# Designing a nanobody against ribosomal protein bL9

## The target and its site

Our target is bL9, a protein of the bacterial large ribosomal subunit. Our binder is a nanobody, a single antibody domain that reaches its target with three loops, CDR1 to CDR3. Residues are numbered sequentially along each chain, not by an antibody scheme.

Target sequence: MEVILLEDFEGLGASGEIVRVKPGYARNYLFPRGIALRSSKKNRAVAEERKRNKELKSKRLNKANESLANKINKIELTFEAQVGDEEKMFGAITSKDIHSALEEKGIALDKNSILLDESIKALGIYHIPIKLDSELKAELKIYVIKT

Starting binder sequence: QVQLVESGGGLVQAGGSLRLSCAASGRTSSLYAIGWFRQAPGKEREIVGAINWDDGSTYYADSVRGRVTISRDYAQNTVYLQMNSLKPEDTAVYYCAALRRYRSRRPSNERRYAYWGQGTQVTVSS

Backbone model:
């Protein structure tokens, strides 16, 4: 008996998937609990549309994150810093500073996206990872120069 | 939103030492730096030095380098200006001022300091 899953169900499959099960299991467990529907032409059309919509949403999110990563990879930020004795910086460049500079360039990020282990306390060139997804990072190039 | 009160001024002999205090109260979490400024009679106000509110890094003007130290007591939200080897030309009214976060990264940029104390007189006799 073919049934359409309405939710992810361990051992059978994912939401929207059509799986073959014993008729007694479907009638006595899956249908009464709202876990699955009979595989009819109407129910298959509904399940296929839900699957298509889920795939489209995931694809849009992935594409948006990739587009954002490409923008960030091309951005170069410059921070001017006051230096004192022995070229020590006054203050530091923090993740809040970087976040604000990116906002000025039209880049909106979650506060935890900027992976800065320590505030930047020296002049130089820095490559800061920006987390956009569990598996997607961009690289932000930062110059810290003397005023 | 931030109030600053200087104290510790007075009369001191040349070669002597003096410590000024700047007590900060109010929304001190918005601060980037506390600066010390001075104005001698007939002169423009000038920076003496500054301390970064977050990491305690310091900046000193060339005219006082090696003779002053700025420090902070985190428990009392108080900034100190320790002045040593004082000279008659150090005679001035000394002010502390607060620079808010994201206004400027230059502690010497007087125009960007939003909050100012009343000032304390330091007189160095020869």
């Amino acid at each position: 008996m073919e049934v359409i899953l309405l939710e992810d169900f361990e051992g059978l499959g994912a939401s929207g998937e059509i799986v073959r099960v014993k008729p007694g299991y479907a009638r006595n467990y899956l249908f009464p609990r709202g876990i699955a529907l009979r595989s009819s032409k109407k129910n298959r059309a509904v399940a296929e549309e839900r699957k298509r919509n889920k795939e489209l949403k995931s694809k849009r999110l992935n594409k948006a994150n990739e587009s954002l990563a490409n923008k960030i990879n091309k951005i170069e930020l410059t921070f001017e810093a006051q230096v004192g004795d022995e070229e020590k910086m006054f203050g530091a460049i923090t993740s809040k500073d970087i976040h604000s500079a990116l906002e000025e360039k039209g880049i909106a990020l979650d506060k935890n996206s900027i992976l800065l282990d320590e505030s930047i306390k020296a002049l130089g060139i820095y490559h800061i990872p920006i987390k956009l997804d569990s598996e997607l990072k961009a690289e932000l190039k930062i110059y810290v120069i003397k005023t | 939103q931030v109030q600053l009160v200087e104290s510790g001024g007075g009369l001191v002999q040349a070669g002597g030492s003096l410590r000024l205090s700047c007590a900060a109260s109010g929304r001190t979490s918005s601060l980037y730096a506390i600066g010390w400024f001075r104005q001698a009679p007939g002169k423009e106000r000038e920076i003496v030095g500054a301390i970064n509110w977050d990491d305690g890094s310091t900046y000193y003007a060339d005219s006082v380098r090696g003779r002053v130290t700025i420090s902070r007591d985190y428990a009392q939200n108080t900034v100190y200006l320790q002045m040593n080897s004082l000279k008659p030309e150090d005679t001035a009214v000394y002010y502390c001022a607060a620079l808010r976060r994201y206004r400027s990264r230059r502690p010497s940029n007087e125009r960007r300091y939003a909050y100012w104390g009343q000032g304390t007189q330091v007189t160095v006799s020869s």

The site centers on an exposed target phenylalanine, F90, in a loop with G91 and A92. Beside it run a strand carrying F79 and E80, and a helix carrying K96 and D97. In the starting binder, Y32, A33, A50, N52, Y59 and P107 surround F90, while R105 forms a salt bridge with target D97.

Everything here, structures and outcomes alike, is a prediction model's opinion of the interface; nothing has been measured at the bench. Each mutant is compared with the parent sequence, meaning the best design so far.

## Y32->F, R103->L, S104->N

Next to the parent sequence, the Y32->F, R103->L, S104->N mutant is predicted to bind the target better, so it becomes the new parent. F32 stays against target F90 and also reaches G91. Position 103 had no steady contact; L103 now sits on target F79 and pairs backbone to backbone with E80. N104, also newly engaged, hydrogen-bonds to E80. A greasy leucine probably suits F79 better than a charged arginine, though the three mutations arrive together.

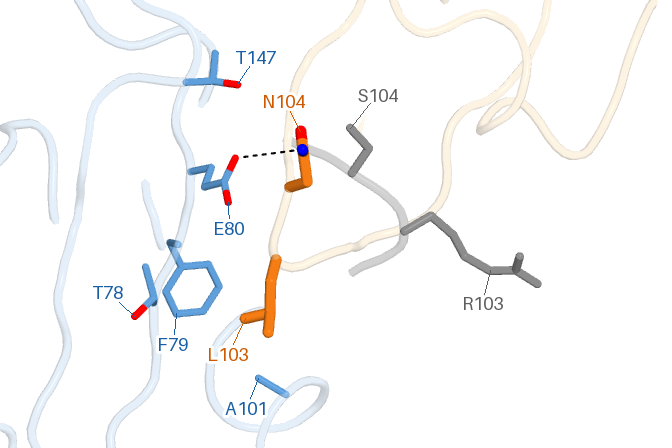
Close-up of R103->L and S104->N, with the old binder laid onto the new pose: old side chains gray, new ones orange, and target residues T78, F79, E80, A101 and T147 blue. Each close-up shows one of several predicted models, with close polar atoms joined by dashes; the text goes by what most predictions agree on, which may be fewer bonds.

## D54->S, D55->F, L103->V

Against the target, D54->S, D55->F and L103->V make for a far worse binder, by prediction, and the parent stays. In the parent, D55's side chain hydrogen-bonds to the backbone of target A92, L103 covers F79, and D54 sits uncomfortably near D97, a like charge. For the mutant, the model offers no binding pose it trusts, so there are no new contacts to read. Phenylalanine at 55 cannot replace aspartate's hydrogen bond, which may contribute, but nothing separates the three.

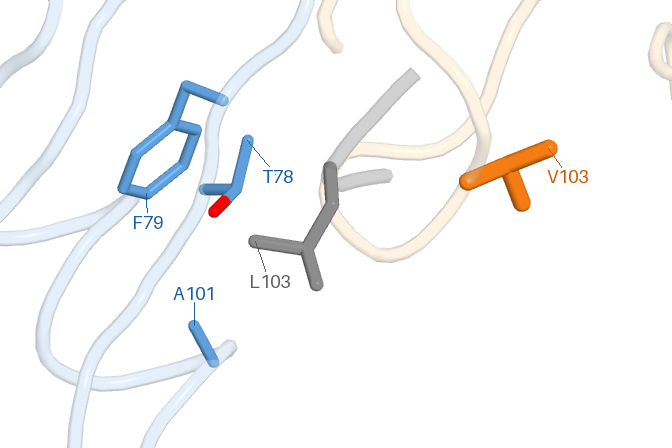
Close-up of L103->V, with the mutant laid onto the earlier design's pose, near target residues T78, F79 and A101.

## Y102->G, R106->N, P107->V

For this binder, the mutations Y102->G, R106->N and P107->V are predicted to help binding by a large margin, and the mutant becomes the parent. G102, like Y102, only grazes target F79. N106 settles against T147, where R106 made slight contact. V107 keeps P107's place against Q82 and F90 and adds a backbone hydrogen bond to Q82. Proline's ring restricts backbone hydrogen bonding, so valine plausibly helps there. Elsewhere, S29 gains a backbone hydrogen bond to K96, while D55 lets go of A92.

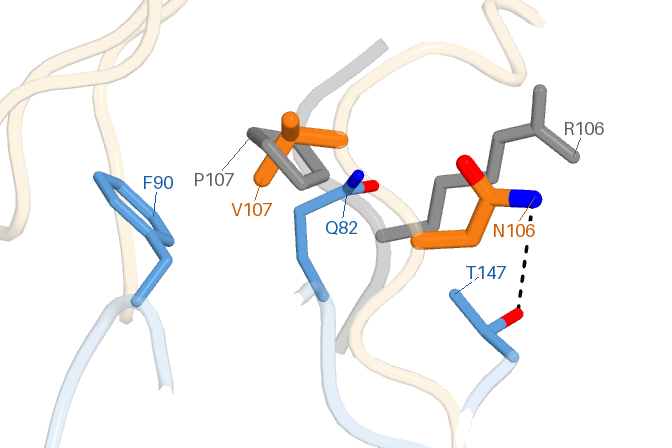
Close-up of P107->V and R106->N with target residues Q82, F90 and T147.

## D55->S, N104->Y, R105->Y

Predicted binding of the binder after D55->S, N104->Y and R105->Y is far worse than that of the parent sequence, which we keep. D55 and N104 make only light contacts in the parent. R105 does much more: it lies on target F79, pairs with E80 through the backbone, hydrogen-bonds to A92's backbone through its side chain, and forms a salt bridge with D97. Again the model finds no pose it trusts. Tyrosine cannot supply the positive charge D97 pairs with, so R105->Y is a reasonable suspect, not a proven one.

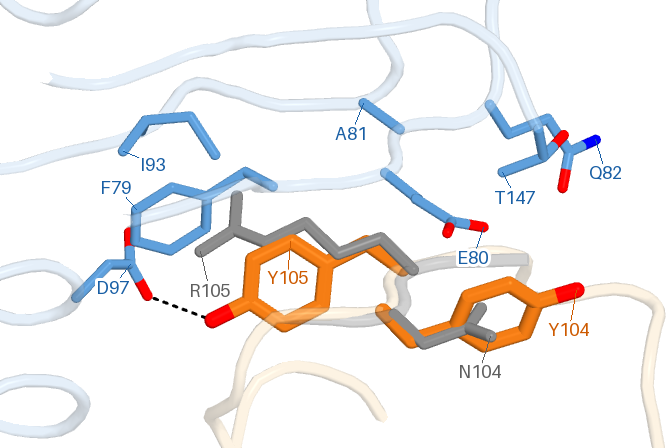
Close-up of R105->Y and N104->Y with target residues F79, E80, A81, Q82, I93, D97 and T147.

## S57->T, V107->L

S57->T with V107->L: about the same predicted binding, so the parent stays. L107 repeats everything V107 does, touching target Q82 and F90 and keeping the backbone hydrogen bond to Q82. T57 loses the side-chain hydrogen bond that S57 makes to G91's backbone, and S29 loses its bond to K96. The contacts don't explain why those losses appear to cost so little.

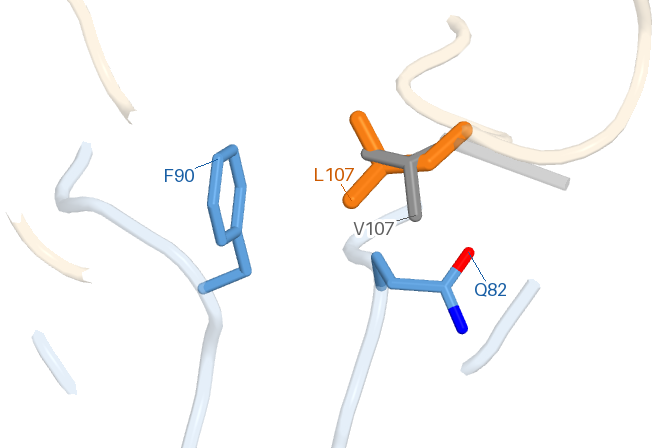
Close-up of V107->L with target residues Q82 and F90.

## S29->E, R105->K

Next to the parent sequence, the S29->E, R105->K mutant is predicted to bind the target worse, and it is not carried forward. E29 finds no steady partner, and the backbone hydrogen bond from position 29 to target K96 disappears. K105 keeps the salt bridge with D97, the contact with F79 and the backbone pairing with E80, and it also touches I93. What it loses is the side-chain hydrogen bond to A92's backbone. Lysine matches arginine's charge but not its hydrogen-bonding capacity, which may matter here.

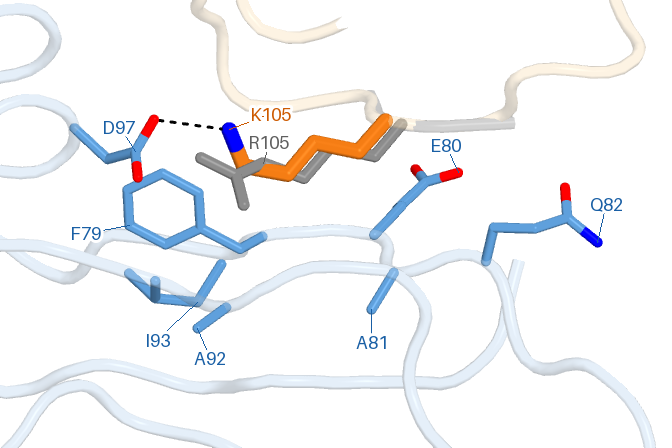
Close-up of R105->K with target residues F79, E80, A81, Q82, A92, I93 and D97.

## L99->M, R101->I

Against the target, L99->M and R101->I make for a better binder, the model predicts, and this mutant is the new parent. Position 99 has no steady target contact before or after. R101 has a salt bridge with target D97 but also crowds K96, positive against positive. I101 gives up that salt bridge and rests on K96 and S100, while the binder's D54 now forms a salt bridge with K96. Relieving the like-charge clash is a likely reason.

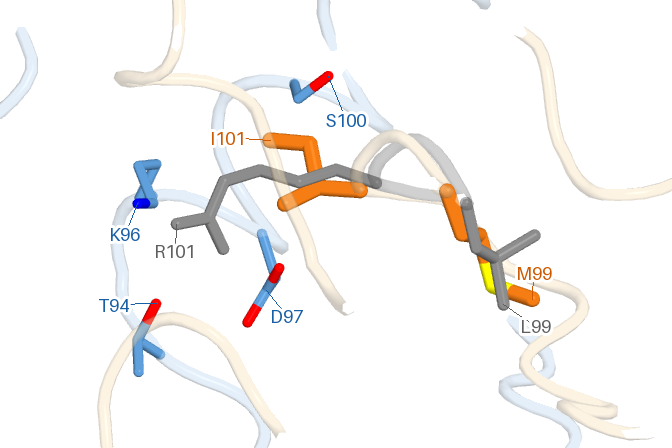
Close-up of R101->I and L99->M with target residues T94, K96, D97 and S100.

## L31->V, D54->F, Y59->D

For this binder, L31->V, D54->F and Y59->D are predicted to hinder binding severely, so the parent stays. V31 loses L31's faint touch on target K96. F54 merely brushes K96, where D54 had a salt bridge. D59 hydrogen-bonds to Q82 and still meets F90, but a small charged side chain is probably a poorer neighbor for that aromatic ring than tyrosine. The three effects cannot be separated.

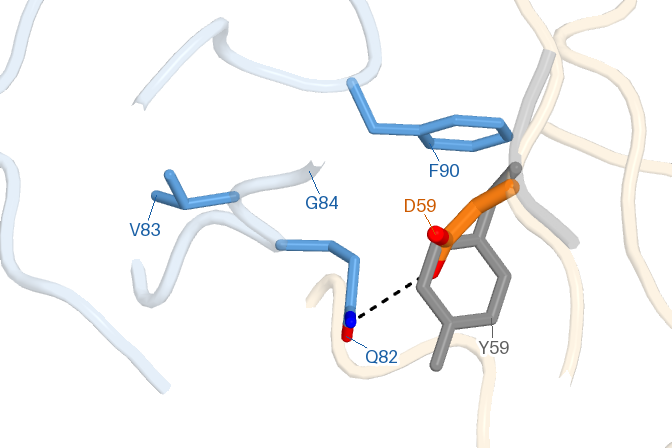
Close-up of Y59->D with target residues Q82, V83, G84 and F90.

## D54->Q, I101->N, N106->S

Predicted binding of the binder after D54->Q, I101->N and N106->S is worse than that of the parent sequence, which remains. Q54 has no steady contact, N101 swaps I101's hold on target K96 and S100 for a light touch on D97, and S29 loses its bond to K96. S106 still rests on T147. Glutamine carries no charge, so it cannot keep D54's salt bridge with K96, one plausible cost among several changes.

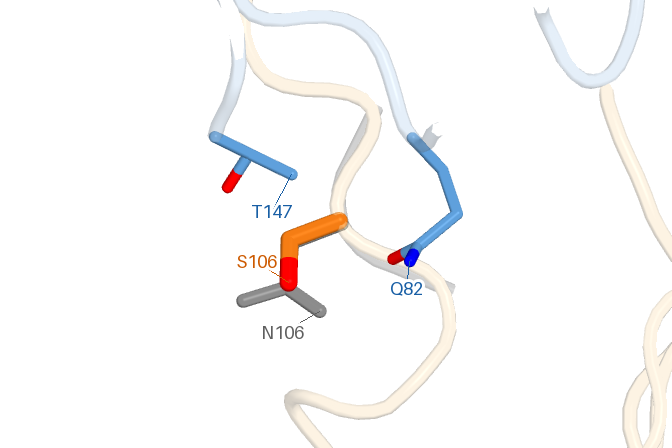
Close-up of N106->S with target residues Q82 and T147.

## I101->R, L103->S, N104->L

I101->R, L103->S and N104->L together: a far worse binder, by prediction, and the parent stays. R101 regains a salt bridge with target D97 but returns a positive charge to K96's side, and D54's salt bridge with K96 is gone. That reversal may explain part of the drop. S103 still touches F79 and adds a side-chain hydrogen bond to T78's backbone, and L104 only skims E80. New bonds to E80 from R105, N106 and R112 evidently don't compensate.

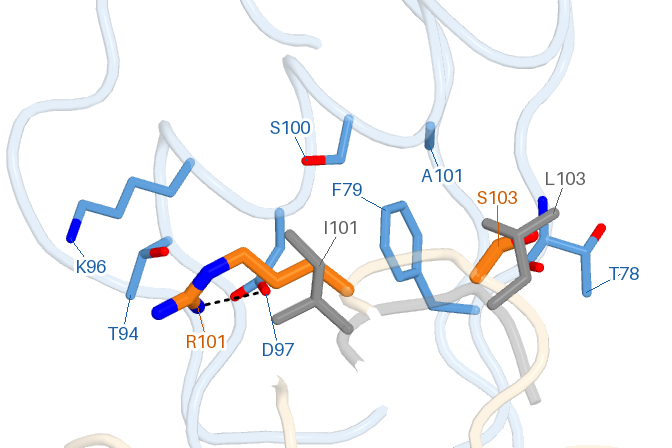
Close-up of I101->R and L103->S with target residues T78, F79, T94, K96, D97, S100 and A101.

## D55->Y, R105->I, V107->Y

Next to the parent sequence, the D55->Y, R105->I, V107->Y mutant is predicted to bind the target far worse, and we leave it behind. The model has no trustworthy pose for it. In the parent, D55 lightly meets target G91 and A92, R105 engages F79, E80, A92 and D97, and V107 holds Q82 and F90. Isoleucine has neither charge nor polar groups to replace arginine's side-chain bonds, which may contribute, but the mutations are not isolated.

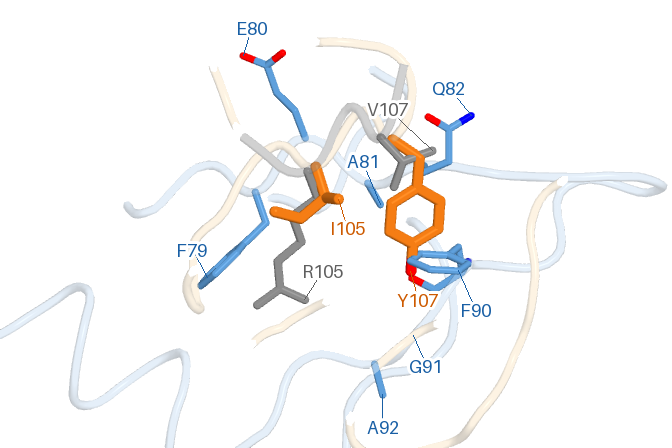
Close-up of R105->I and V107->Y, with the mutant laid onto the earlier design's pose, near target residues F79, E80, A81, Q82, F90, G91 and A92.

## N52->L, S57->V, N106->S

Against the target, N52->L, S57->V and N106->S make for a worse binder, the model expects, and the parent stays. L52 only skims target F90 and G91, which N52 contacts firmly. V57 leans on F90 but loses the hydrogen bond to G91's backbone. S106 keeps T147 and gains a hydrogen bond to Q82. Meanwhile F32, A33 and A50 all come away from F90, and that loosened grip probably outweighs the gains.

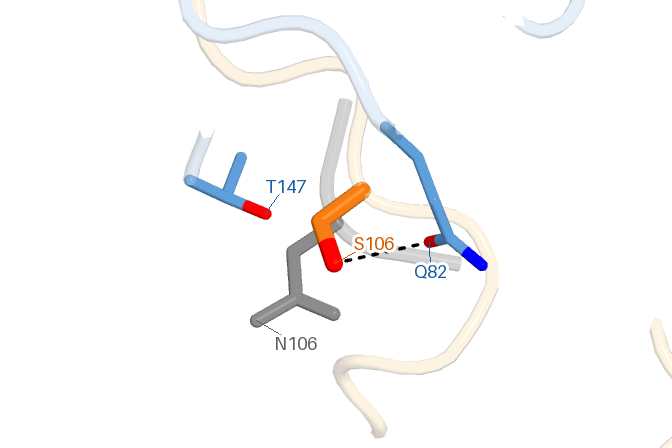
Close-up of N106->S with target residues Q82 and T147.

## L103->I, N106->K, V107->P

For this binder, L103->I, N106->K and V107->P are predicted to hinder binding, so the parent is kept. I103 and K106 preserve the listed contacts of L103 and N106, with target F79 and E80 and with T147. P107 still touches Q82 and F90 but loses the backbone hydrogen bond to Q82, as proline's restricted backbone might lead us to expect. That is the clearest loss, though not proof of the cause.

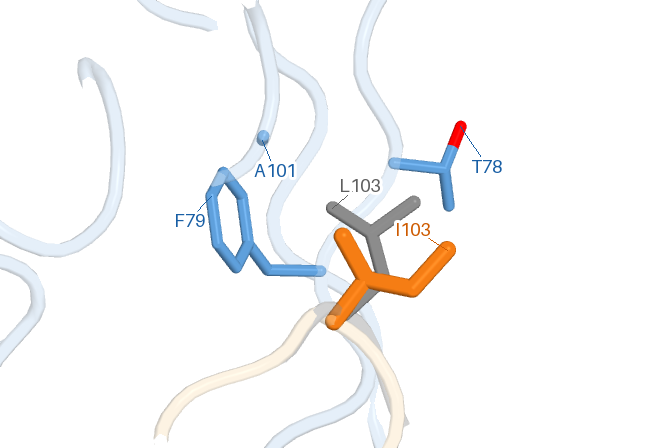
Close-up of L103->I with target residues T78, F79 and A101.

## T58->L, Y59->F, V107->I

Predicted binding of the binder after T58->L, Y59->F and V107->I is about on par with that of the parent sequence, which stays. L58 grazes target F90 as T58 did. F59 keeps Y59's contacts with Q82 and F90, and I107 keeps all of V107's, including the backbone hydrogen bond to Q82. The swaps at 59 and 107 preserve the greasy character facing F90, which likely explains the tie.

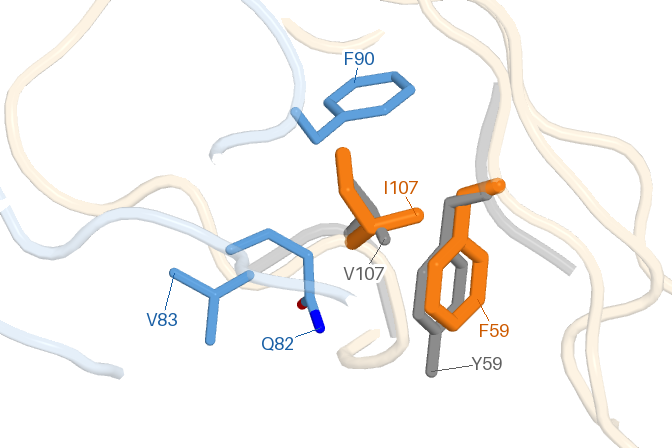
Close-up of V107->I and Y59->F with target residues Q82, V83 and F90.

## L31->N, G102->L

L31->N with G102->L: a far worse binder, by prediction, and the parent stays. N31 brushes target D97 instead of K96. L102 makes many new contacts, with D97, S100, A101 and E104, where G102 barely met F79. Yet F32 and A33 leave F90, and S29 loses its bond to K96. Leucine's bulk may shift the binder off its better footing, so more contact at one position need not mean a better interface.

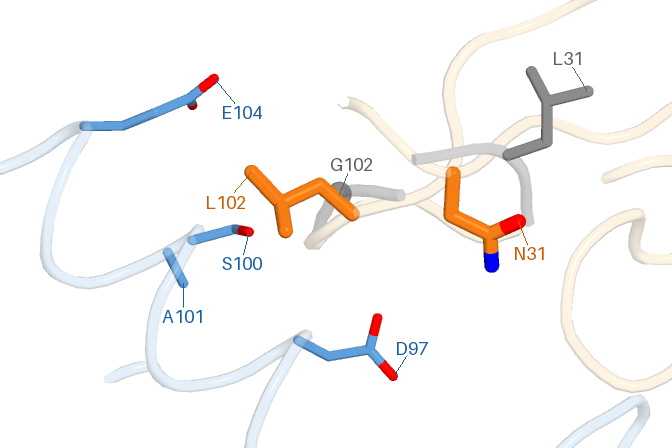
Close-up of G102->L and L31->N with target residues D97, S100, A101 and E104.

## F32->M, D55->K, Y59->F

Next to the parent sequence, the F32->M, D55->K, Y59->F mutant is predicted to bind the target worse, and it goes no further. M32 remains on target F90, and F59 keeps Y59's contacts. K55 loses D55's light touch on G91 and A92, and R105 comes off F79. Since Y59->F also appears in a mutant that ties its parent, suspicion falls on the other two; reversing the charge at 55 is one possible cause.

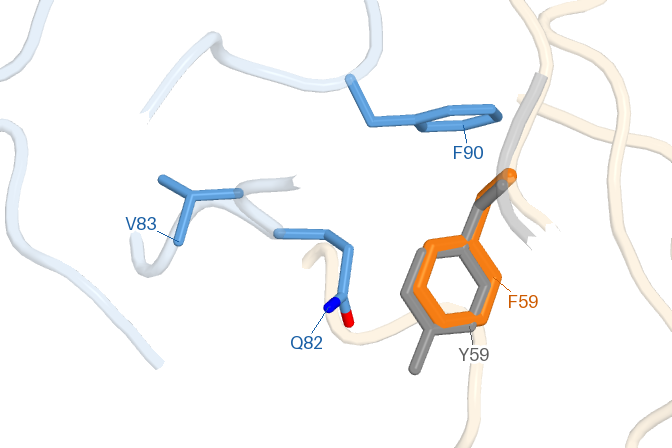
Close-up of Y59->F with target residues Q82, V83 and F90.

## A50->P, D55->E

Against the target, A50->P and D55->E make for an essentially unchanged binder, as predicted, and the parent stays. P50 still rests on target F90, and E55, with the same negative charge as D55, still skims G91 and A92. S57 and V107 lose their hydrogen bonds to G91 and Q82, while Y59 gains one to Q82. Gains and losses may simply offset.

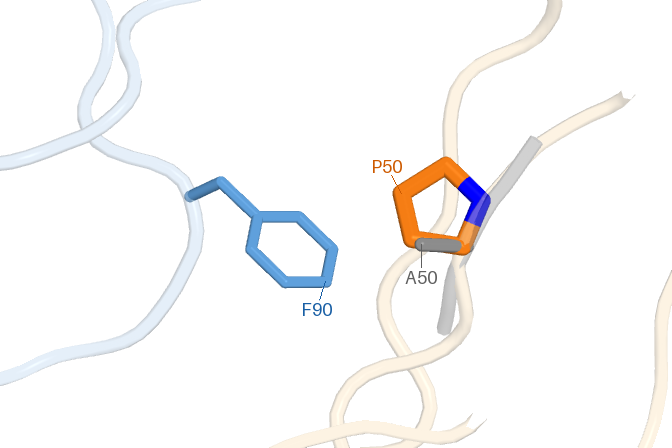
Close-up of A50->P with target residue F90.

## The final binder

The overall best is the parent that emerged from L99->M and R101->I. It is predicted to bind far better than the starting design, and its modelled interface is confident.

Final binder sequence: QVQLVESGGGLVQAGGSLRLSCAASGRTSSLFAIGWFRQAPGKEREIVGAINWDDGSTYYADSVRGRVTISRDYAQNTVYLQMNSLKPEDTAVYYCAAMRIGLNRNVSNERRYAYWGQGTQVTVSS

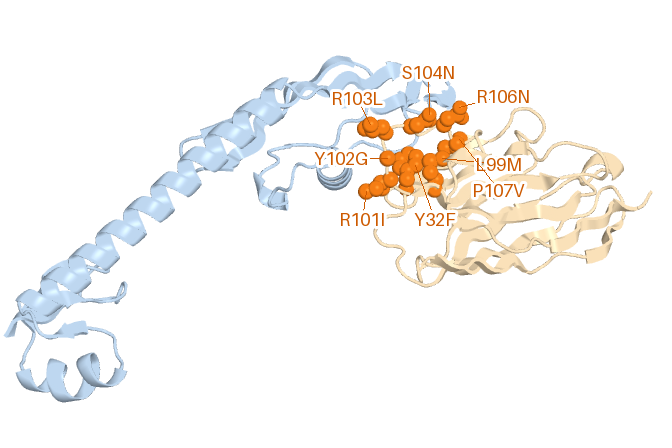
The whole final complex, with the target in pale blue, the binder in pale orange, and the side chains that differ from the start as orange spheres.

## What this target wants from a binder

First, surround F90. The predictions favor F32, A33, A50 and N52 on one side, with an aromatic at 59 and a compact greasy residue at 107. Tyrosine and phenylalanine both look acceptable at 59; valine, leucine and isoleucine all do at 107. Proline at 107 is less favored, though the backbone bond it lacks isn't always decisive.

Second, keep arginine at 105 for D97 and the backbone of A92. Lysine, tyrosine and isoleucine all appear in losing mutants, always with company. Leucine at 103 suits F79; valine, serine and isoleucine there never come out ahead, but none is tested alone.

Third, respect the charges on the helix. Favor aspartate at 54 to face K96, and isoleucine at 101 rather than another positive charge. At 55, glutamate seems a safe stand-in for aspartate, while lysine, serine and bulky aromatics appear only in losing groups.

Finally, keep 102 small and asparagine at 106 beside T147, more tentatively. Don't overvalue any single hydrogen bond: the one from S57 to G91 vanishes in two mutants that still tie their parent. What the predictions favor is the whole arrangement: a snug grip on F90, with matched charges alongside.